Researcher: How does an antibody grip a helix where greasy leucines lie among charged side chains, with an acidic loop just beyond? That is the problem posed by this site on a DUF1659 domain-containing protein from Peptostreptococcus.

The target sequence is: MAQLRDRKITLRVKLINGLNANGKPKYKTLSFKDINPAITEEQLLELGARLAGLQELELSDIYKSQVEKVVQA

The starting antibody Fv is: VH: QVQLVQSGAEVKKPGSSVKVSCKASGGNLRYFITSWVRQAPGQGLEWMGWIFPFIDKTNYAQKFQGRVIITADESSNTAYMELNSLKSEDTAVYYCAKSIFYIGGRRLIKSLNNNNIWGQGTMVTVSS VL: DIVLTQTPLSLPVSLGDQASISCRSSQSVLTRYGDNFLHWYLQKPGQSPKLLIYKASNRASGVPDRFSGSGSGTDFTLKISRVEAEDLGVYFCSQTGPGGILTFGAGTKLELK

Predicted complex (target, then binder):
Amino acid sequence: MAQLRDRKITLRVKLINGLNANGKPKYKTLSFKDINPAITEEQLLELGARLAGLQELELSDIYKSQVEKVVQA
Amino acid sequence: QVQLVQSGAEVKKPGSSVKVSCKASGGNLRYFITSWVRQAPGQGLEWMGWIFPFIDKTNYAQKFQGRVIITADESSNTAYMELNSLKSEDTAVYYCAKSIFYIGGRRLIKSLNNNNIWGQGTMVTVSS
Amino acid sequence: DIVLTQTPLSLPVSLGDQASISCRSSQSVLTRYGDNFLHWYLQKPGQSPKLLIYKASNRASGVPDRFSGSGSGTDFTLKISRVEAEDLGVYFCSQTGPGGILTFGAGTKLELK
């Protein structure tokens, strides 16, 4: 029976960091590994917003990246 | 919703130290910024510093740099503020708060500022 | 090093009066994104401060519509259209900037004549 194991969650905070030569946004992305799997979407939003505030950059997007290993039970 | 409950009142002598606790419930202290603010009797509010456990970062008001230590114990979901070398001028109510910070990305965090949460306060009296 | 100056420091009123409290900042609190990081709190005797207005003009949850905030940059005003007994106390303005340095005004005591 197949199972999922070893869940790894990474928080990515995408920030606007100026404009490129074409007038389009340039981005800076912060990554935070080993996020507790019990974290809620509301906690992720609050966390990303606070991290953006400390960087003095406008928040573009917050991502939860999740990787799991598929194994045979 | 987050609630913050502080330790009880303390009476201290000049030159000693005090450590006030602030236990969070209904939320995880790791994921928000906890500020410490004091208020001397009949006086205004004075920011002392904050801690953001997620990134292990503290920031102290210049007036208190070198005298205040703000820490967090994630296992007990409790923040602490320690003030050293107490003087009579340090007599005050000490508050912990999940206070408002600059928040970018207006559309993502619409509800956060409506839930600014303060502890009940801890009276610290410094007298000889 | 932002200094917030509140006026008046004491505001005697009768119930039902309109009240107006000013907060002036030594530097602009307007972000490049159009937000003013200036907030208003009410502290009633024996209580913790309670948020009334955030980002200059937004009422916090549960705050009556008789409270309104206005202003931008360096000059901010809190108005109460009809003062009620529950509105008495000390009002503080506060600023929060990027990088997490907070300051408070000295407070305005709203009290009965």

Modeller: All structures and outcomes here are predictions, with no binding measured. Numbering runs sequentially along each chain, and I label antibody residues heavy or light. At the start, heavy CDR-H2 covers the target's L47, L51 and L54, CDR-H3 runs from target E46 to D61, and the light chain meets the target loop from E56 to E58. Each mutant is compared with the parent sequence, meaning the best design so far.

Researcher: What does heavy Y31→F/I103→V/G105→M do?

Modeller: It ranks worse. In the parent, heavy Y31 rests against target I39, Q43 and L47, heavy I103 against A49 and R50, and heavy G105 grazes L59. The mutant has no reliable placement, so I cannot separate the lost hydroxyl, the shorter branch and the added bulk.

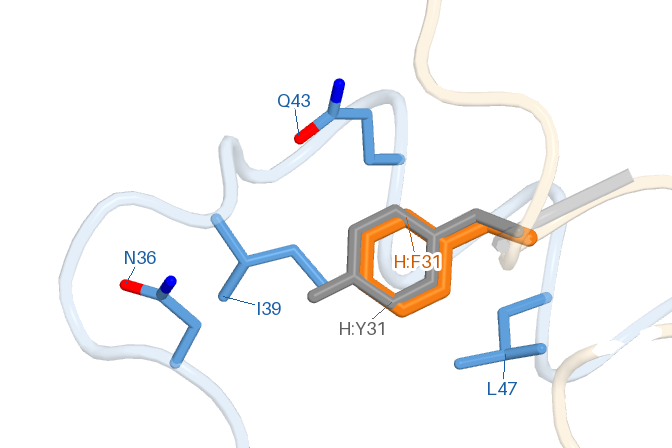
Heavy Y31→F near target I39, Q43 and L47, with the old side chain gray, the new one orange and target residues blue. The close-ups each come from a single predicted structure, whose polar contacts are dashed; the text goes by what most predictions agree on, which may be fewer bonds.

Researcher: And heavy Y31→R/I100→L/Y102→L?

Modeller: That is a large predicted loss, with no dependable pose. It removes the heavy Y31 ring from target I39 and L47 and the heavy Y102 ring from G53, while heavy I100 only brushes R50. Arginine may suit that greasy patch poorly, but no edit is isolated.

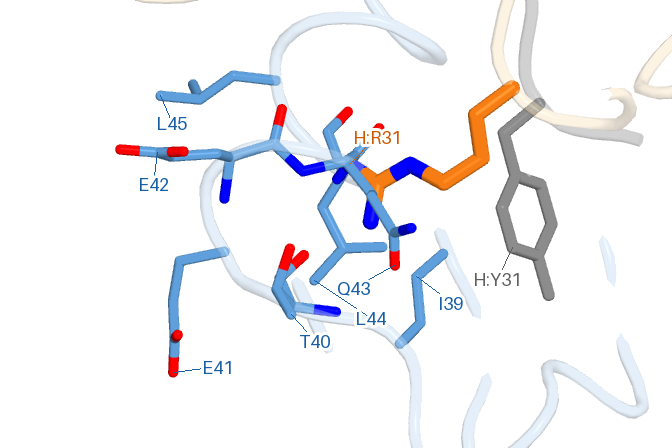
Heavy Y31→R, overlaid on the parent's pose, near target I39 and Q43.

Researcher: What about heavy G104→Y alone?

Modeller: The modelled interaction gets stronger, and this becomes the parent sequence. The glycine hardly reaches target A49 and L59, whereas tyrosine lies against G53 and E56. Target G53 has no side chain, which plausibly leaves room for a ring. Nearby, heavy F32 replaces heavy I33 against target R50, and heavy Y102 and L108 lose their packing.

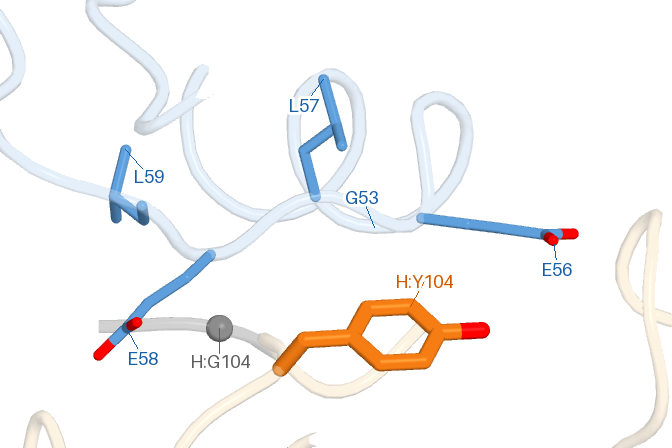
Heavy G104→Y with target G53, E56 and L59.

Researcher: How does heavy R107→L/S111→Y with light G99→L fare?

Modeller: It ranks far worse, and its position is uncertain. In the parent, heavy R107 hydrogen-bonds to the target S60 backbone, the light G99 backbone bonds to target E56, and heavy S111 skims E42 and L45. Leucine cannot supply arginine's side-chain bond, though either enlarged residue might also crowd the interface.

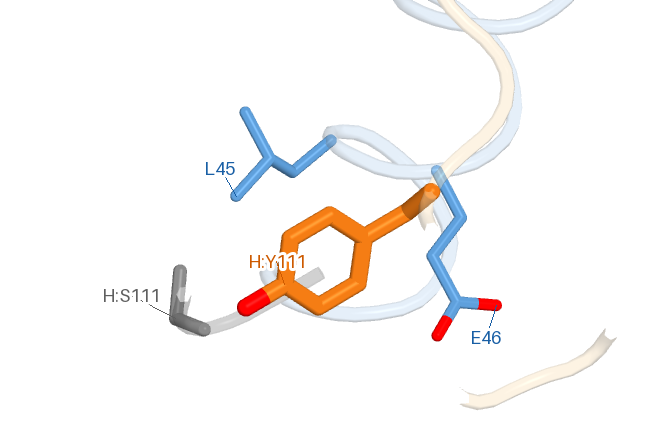
Heavy S111→Y, overlaid on the parent's pose, beside target L45 and E46.

Researcher: Suppose the only edit is heavy F52→Y.

Modeller: The predicted loss is large, and no trustworthy pose emerges. Heavy F52, in CDR-H2, nestles among target L47, R50, L51 and L54. Tyrosine adds only a hydroxyl, so I infer that this leucine-lined spot has no room or no partner for it.

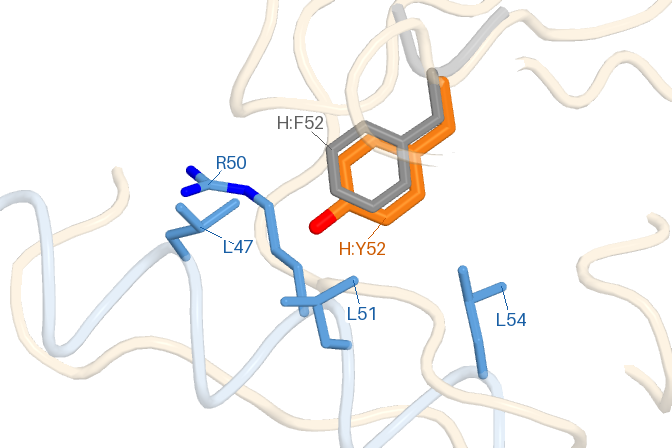
Heavy F52→Y, overlaid on the parent's pose, among target L47, R50, L51 and L54.

Researcher: What happens with heavy F54→V/S99→I/F101→Y?

Modeller: The modelled interaction gets much weaker, without a settled pose. Heavy F54 normally fills a hydrophobic patch of target F32, I35, L47 and L51, which valine probably cannot span. Heavy S99 near target R50 and heavy F101 against G53 and L54 change too, so the cause stays open.

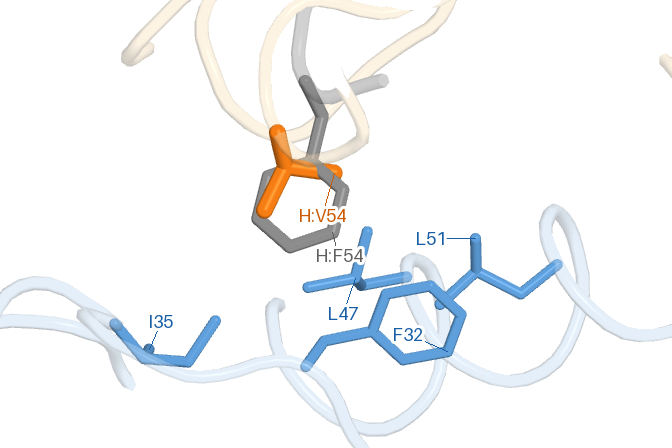
Heavy F54→V with target F32, I35, L47 and L51.

Researcher: And heavy F101→V with light P98→R?

Modeller: This mutant ranks far worse. The parent's heavy F101 covers target G53 and L54, and light P98 lightly touches E56. An arginine near that glutamate could form a salt bridge, but there is no credible pose to show one or to single out either edit.

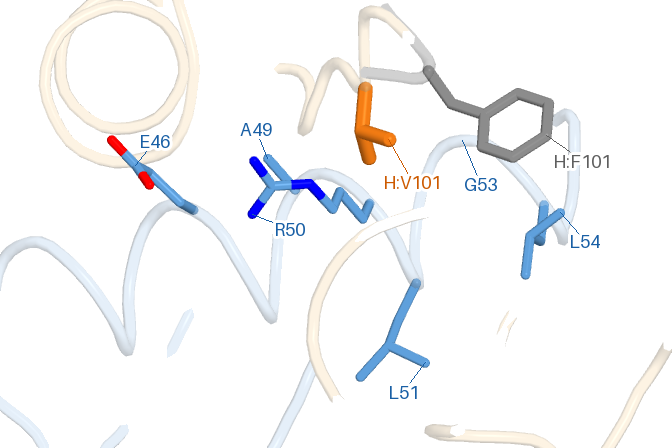
Heavy F101→V, overlaid on the parent's pose, near target R50, G53 and L54.

Researcher: What comes of heavy I33→F/I100→P/Y104→P?

Modeller: A predicted loss. Heavy F33 reaches target R50 and L54, improving on isoleucine's glancing contact, and heavy position 100 still only brushes R50. Heavy P104 trades the ring's packing on target G53 and E56 for a backbone bond with L59. Heavy R107 and light G99 lose their hydrogen bonds, so the prolines may be reshaping CDR-H3.

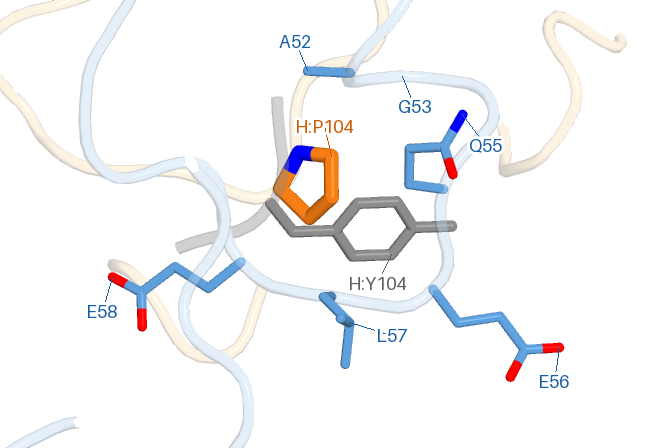
Heavy Y104→P beside target G53, E56 and L57.

Researcher: Heavy I100 lies near target R50. What does heavy I100→D do?

Modeller: It ranks far worse. Aspartate turns a marginal contact into packing and a salt bridge with target R50, so the contacts do not explain the result. Perhaps stripping water from the carboxylate costs more than the pairing returns.

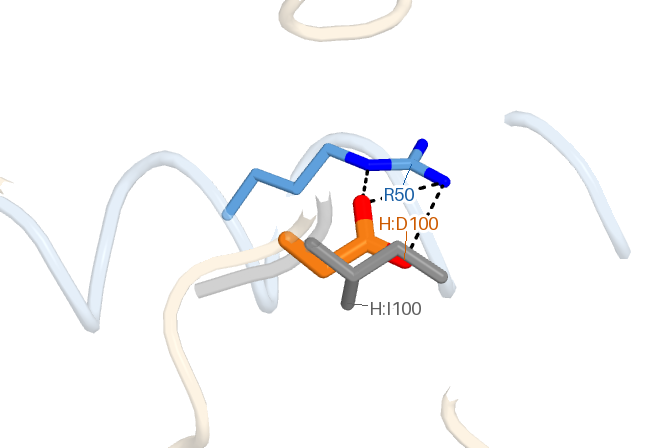
Heavy I100→D with target R50.

Researcher: How about heavy I55→V/L112→T with light P98→L?

Modeller: The prediction is a large loss, with the antibody's placement unresolved. Heavy L112 sits against target E46 and A49 in the parent, while heavy I55 skirts F32, L51 and L54 and light P98 skirts E56. Threonine offers less nonpolar surface than leucine, one possible cause among these edits.

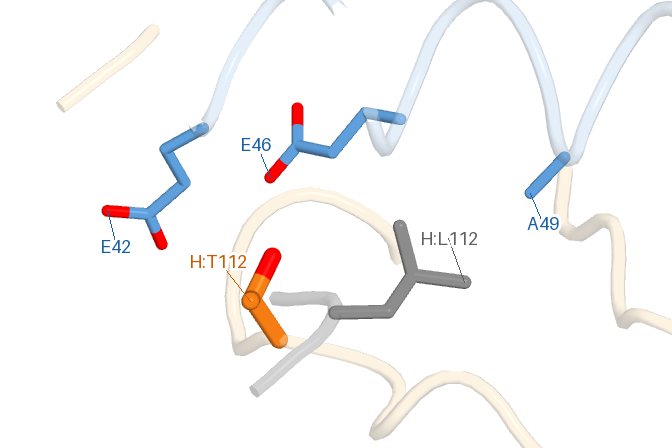
Heavy L112→T, overlaid on the parent's pose, near target E42, E46 and A49.

Researcher: What does heavy I103→V do by itself?

Modeller: The ranking is essentially unchanged, and the parent keeps isoleucine. Both residues contact target A49 and L59, so the extra carbon seems dispensable. That points to the other edits in the first mutant, although its parent differed.

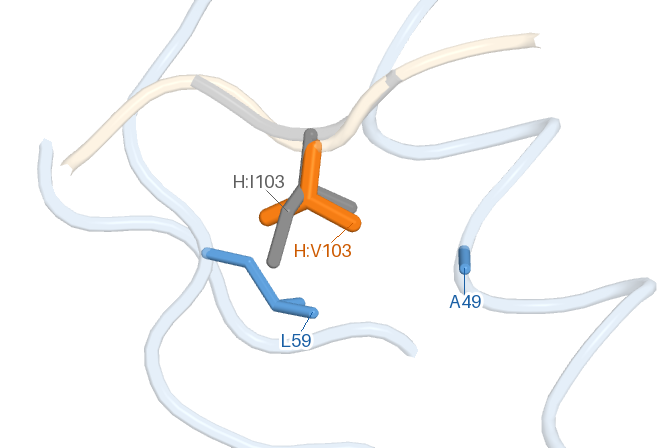
Heavy I103→V with target A49 and L59.

Researcher: And heavy F52→E?

Modeller: The modelled interaction becomes far weaker. Glutamate only grazes target L47, L51 and L54, which the ring packs against, and makes no salt bridge with R50. Heavy F32 also leaves target R50. Together with the tyrosine result, this suggests the position wants a wholly nonpolar side chain.

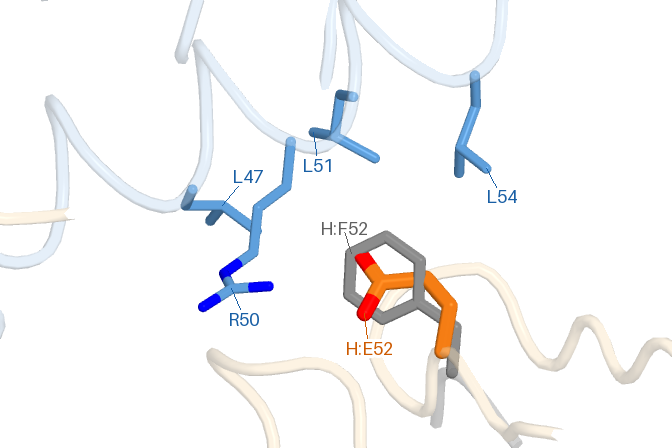
Heavy F52→E among target L47, R50, L51 and L54.

Researcher: What about heavy I33→F/F101→I?

Modeller: It ranks better, and both edits enter the parent sequence. Heavy F33 lies against target R50 and L54, where isoleucine scarcely meets R50. Heavy position 101 shifts from target G53 and L54 to E46 and R50, and heavy L112 gains L45. The pair may share out the helix surface better, but neither earns the credit alone.

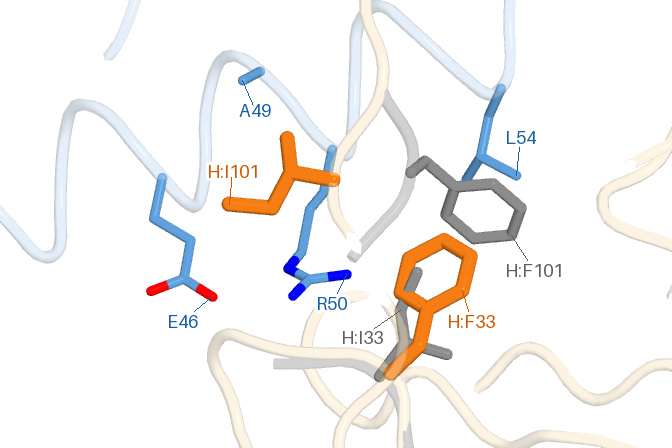
Heavy F101→I/I33→F, with the old antibody overlaid on the new pose, near target E46, R50 and L54.

Researcher: How does heavy G105→L/R107→T compare?

Modeller: It brings a large predicted loss and no convincing pose. Heavy R107 bonds to the target S60 backbone and pairs with D61, which short, neutral threonine is unlikely to reproduce. Heavy G105 hardly touches target E58, but its flexibility might matter to the loop.

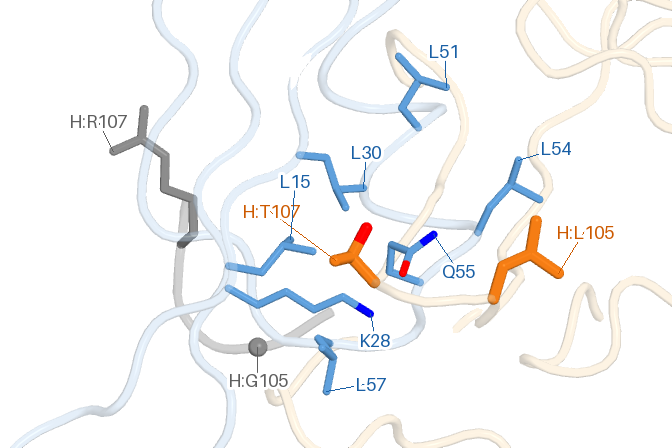
Heavy R107→T/G105→L, overlaid on the parent's pose, with target K28, L30, Q55 and L57.

Researcher: And heavy S99→D?

Modeller: The mutant ranks far worse. The serine's backbone bond to target R50 gives way to a salt bridge, but heavy K98 loses its own salt bridge with target E46, heavy I101 leaves E46, and heavy Y31 leaves Q43. I suspect the new charge disturbs more than it contributes.

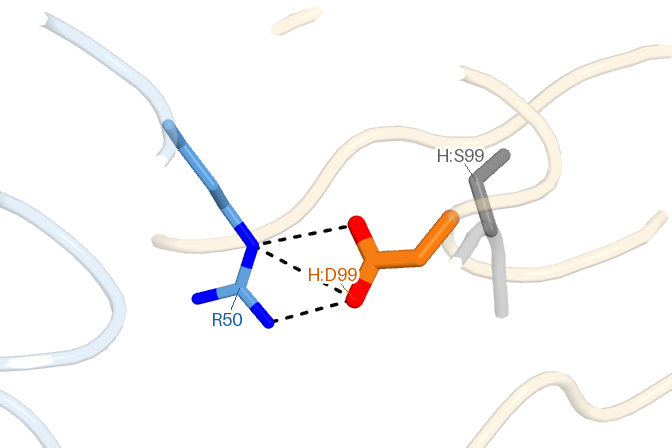
Heavy S99→D with target R50.

Researcher: What does heavy L29→I change?

Modeller: The modelled interaction stays about level, so the parent is retained. Neither residue at this CDR-H1 position makes lasting contact with the target.

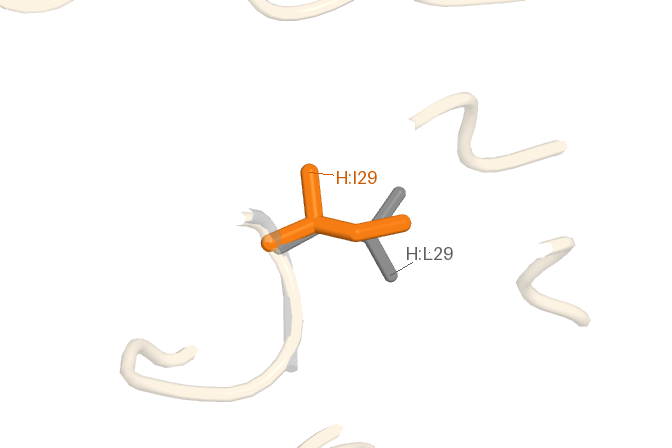
Heavy L29→I, with no target residue close enough to draw.

Researcher: What happens with heavy F54→N?

Modeller: A large loss is predicted, and the complex has no reliable arrangement. Small, polar asparagine replaces the ring lying against target F32, I35, L47 and L51. This edit stands alone, so it supports the inference that the patch needs a sizeable hydrophobic partner.

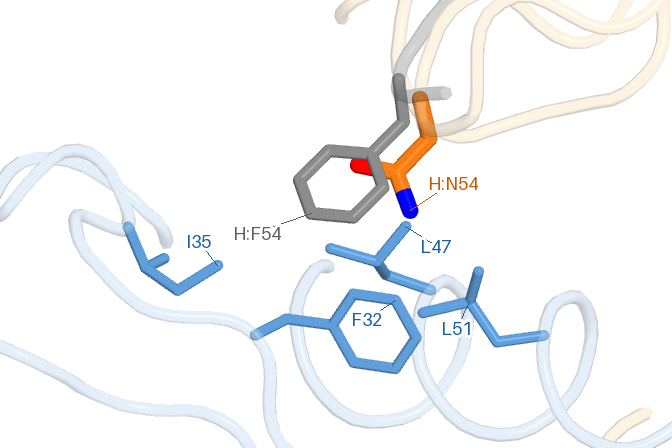
Heavy F54→N, overlaid on the parent's pose, near target F32, I35, L47 and L51.

Researcher: And heavy Y102→W with light Y33→H/A56→V?

Modeller: This ranks better, and all the edits are kept. Heavy W102 covers target G53 and hydrogen-bonds to its backbone, where tyrosine only brushes it. Light H33 keeps target L57, gives up packing on E58 and bonds to the E56 backbone, as light R32 now does. Light position 56 has no stable target contact either way. Satisfying exposed backbone plausibly helps, though no edit is isolated.

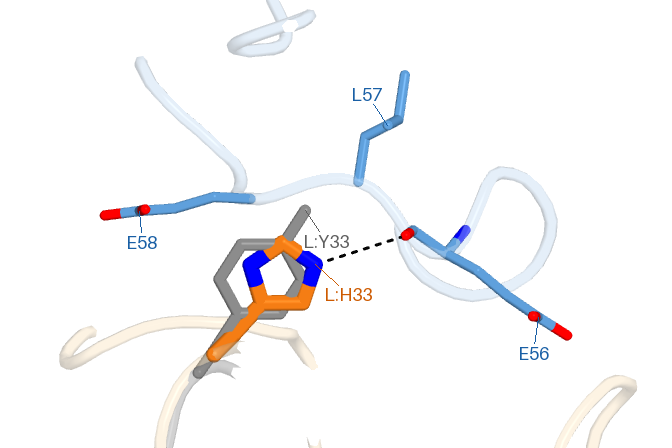
Light Y33→H with target E56, L57 and E58.

Researcher: Which design is best overall?

Modeller: That last mutant, which ranks far better than the start and has a confidently predicted interface. It carries heavy I33→F/F101→I/Y102→W/G104→Y and light Y33→H/A56→V.

Its sequence is: VH: QVQLVQSGAEVKKPGSSVKVSCKASGGNLRYFFTSWVRQAPGQGLEWMGWIFPFIDKTNYAQKFQGRVIITADESSNTAYMELNSLKSEDTAVYYCAKSIIWIYGRRLIKSLNNNNIWGQGTMVTVSS VL: DIVLTQTPLSLPVSLGDQASISCRSSQSVLTRHGDNFLHWYLQKPGQSPKLLIYKVSNRASGVPDRFSGSGSGTDFTLKISRVEAEDLGVYFCSQTGPGGILTFGAGTKLELK

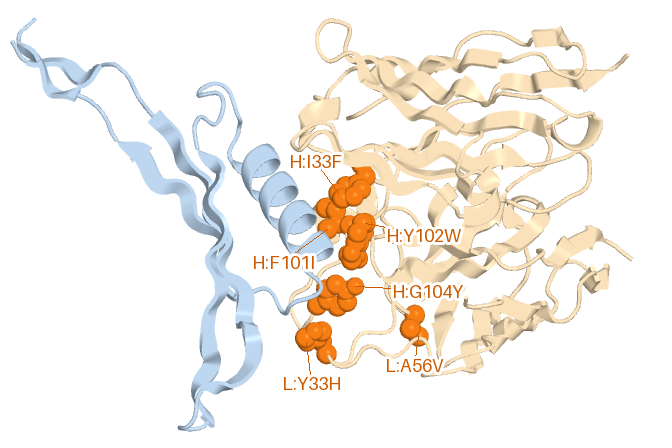
The final complex, with the target pale blue, the antibody pale orange and side chains that differ from the start as orange spheres.

Researcher: So what does this target want from a binder?

Modeller: The predictions favor phenylalanine at heavy 52 and 54, covering the hydrophobic surface around target L47 and L51. They favor a ring at heavy 104 over target G53 and E56, and the pairing of heavy F33 and I101 around target R50. Heavy 103 accepts isoleucine or valine.

On weaker evidence from combined edits, they favor keeping heavy Y31 against the target helix and offering hydrogen-bond donors to the target backbone: heavy W102 to G53, light H33 to E56 and heavy R107 to S60. They disfavor polar groups at heavy 52 and 54, and aspartate at heavy 99 or 100, where even a salt bridge to target R50 comes with a large predicted loss.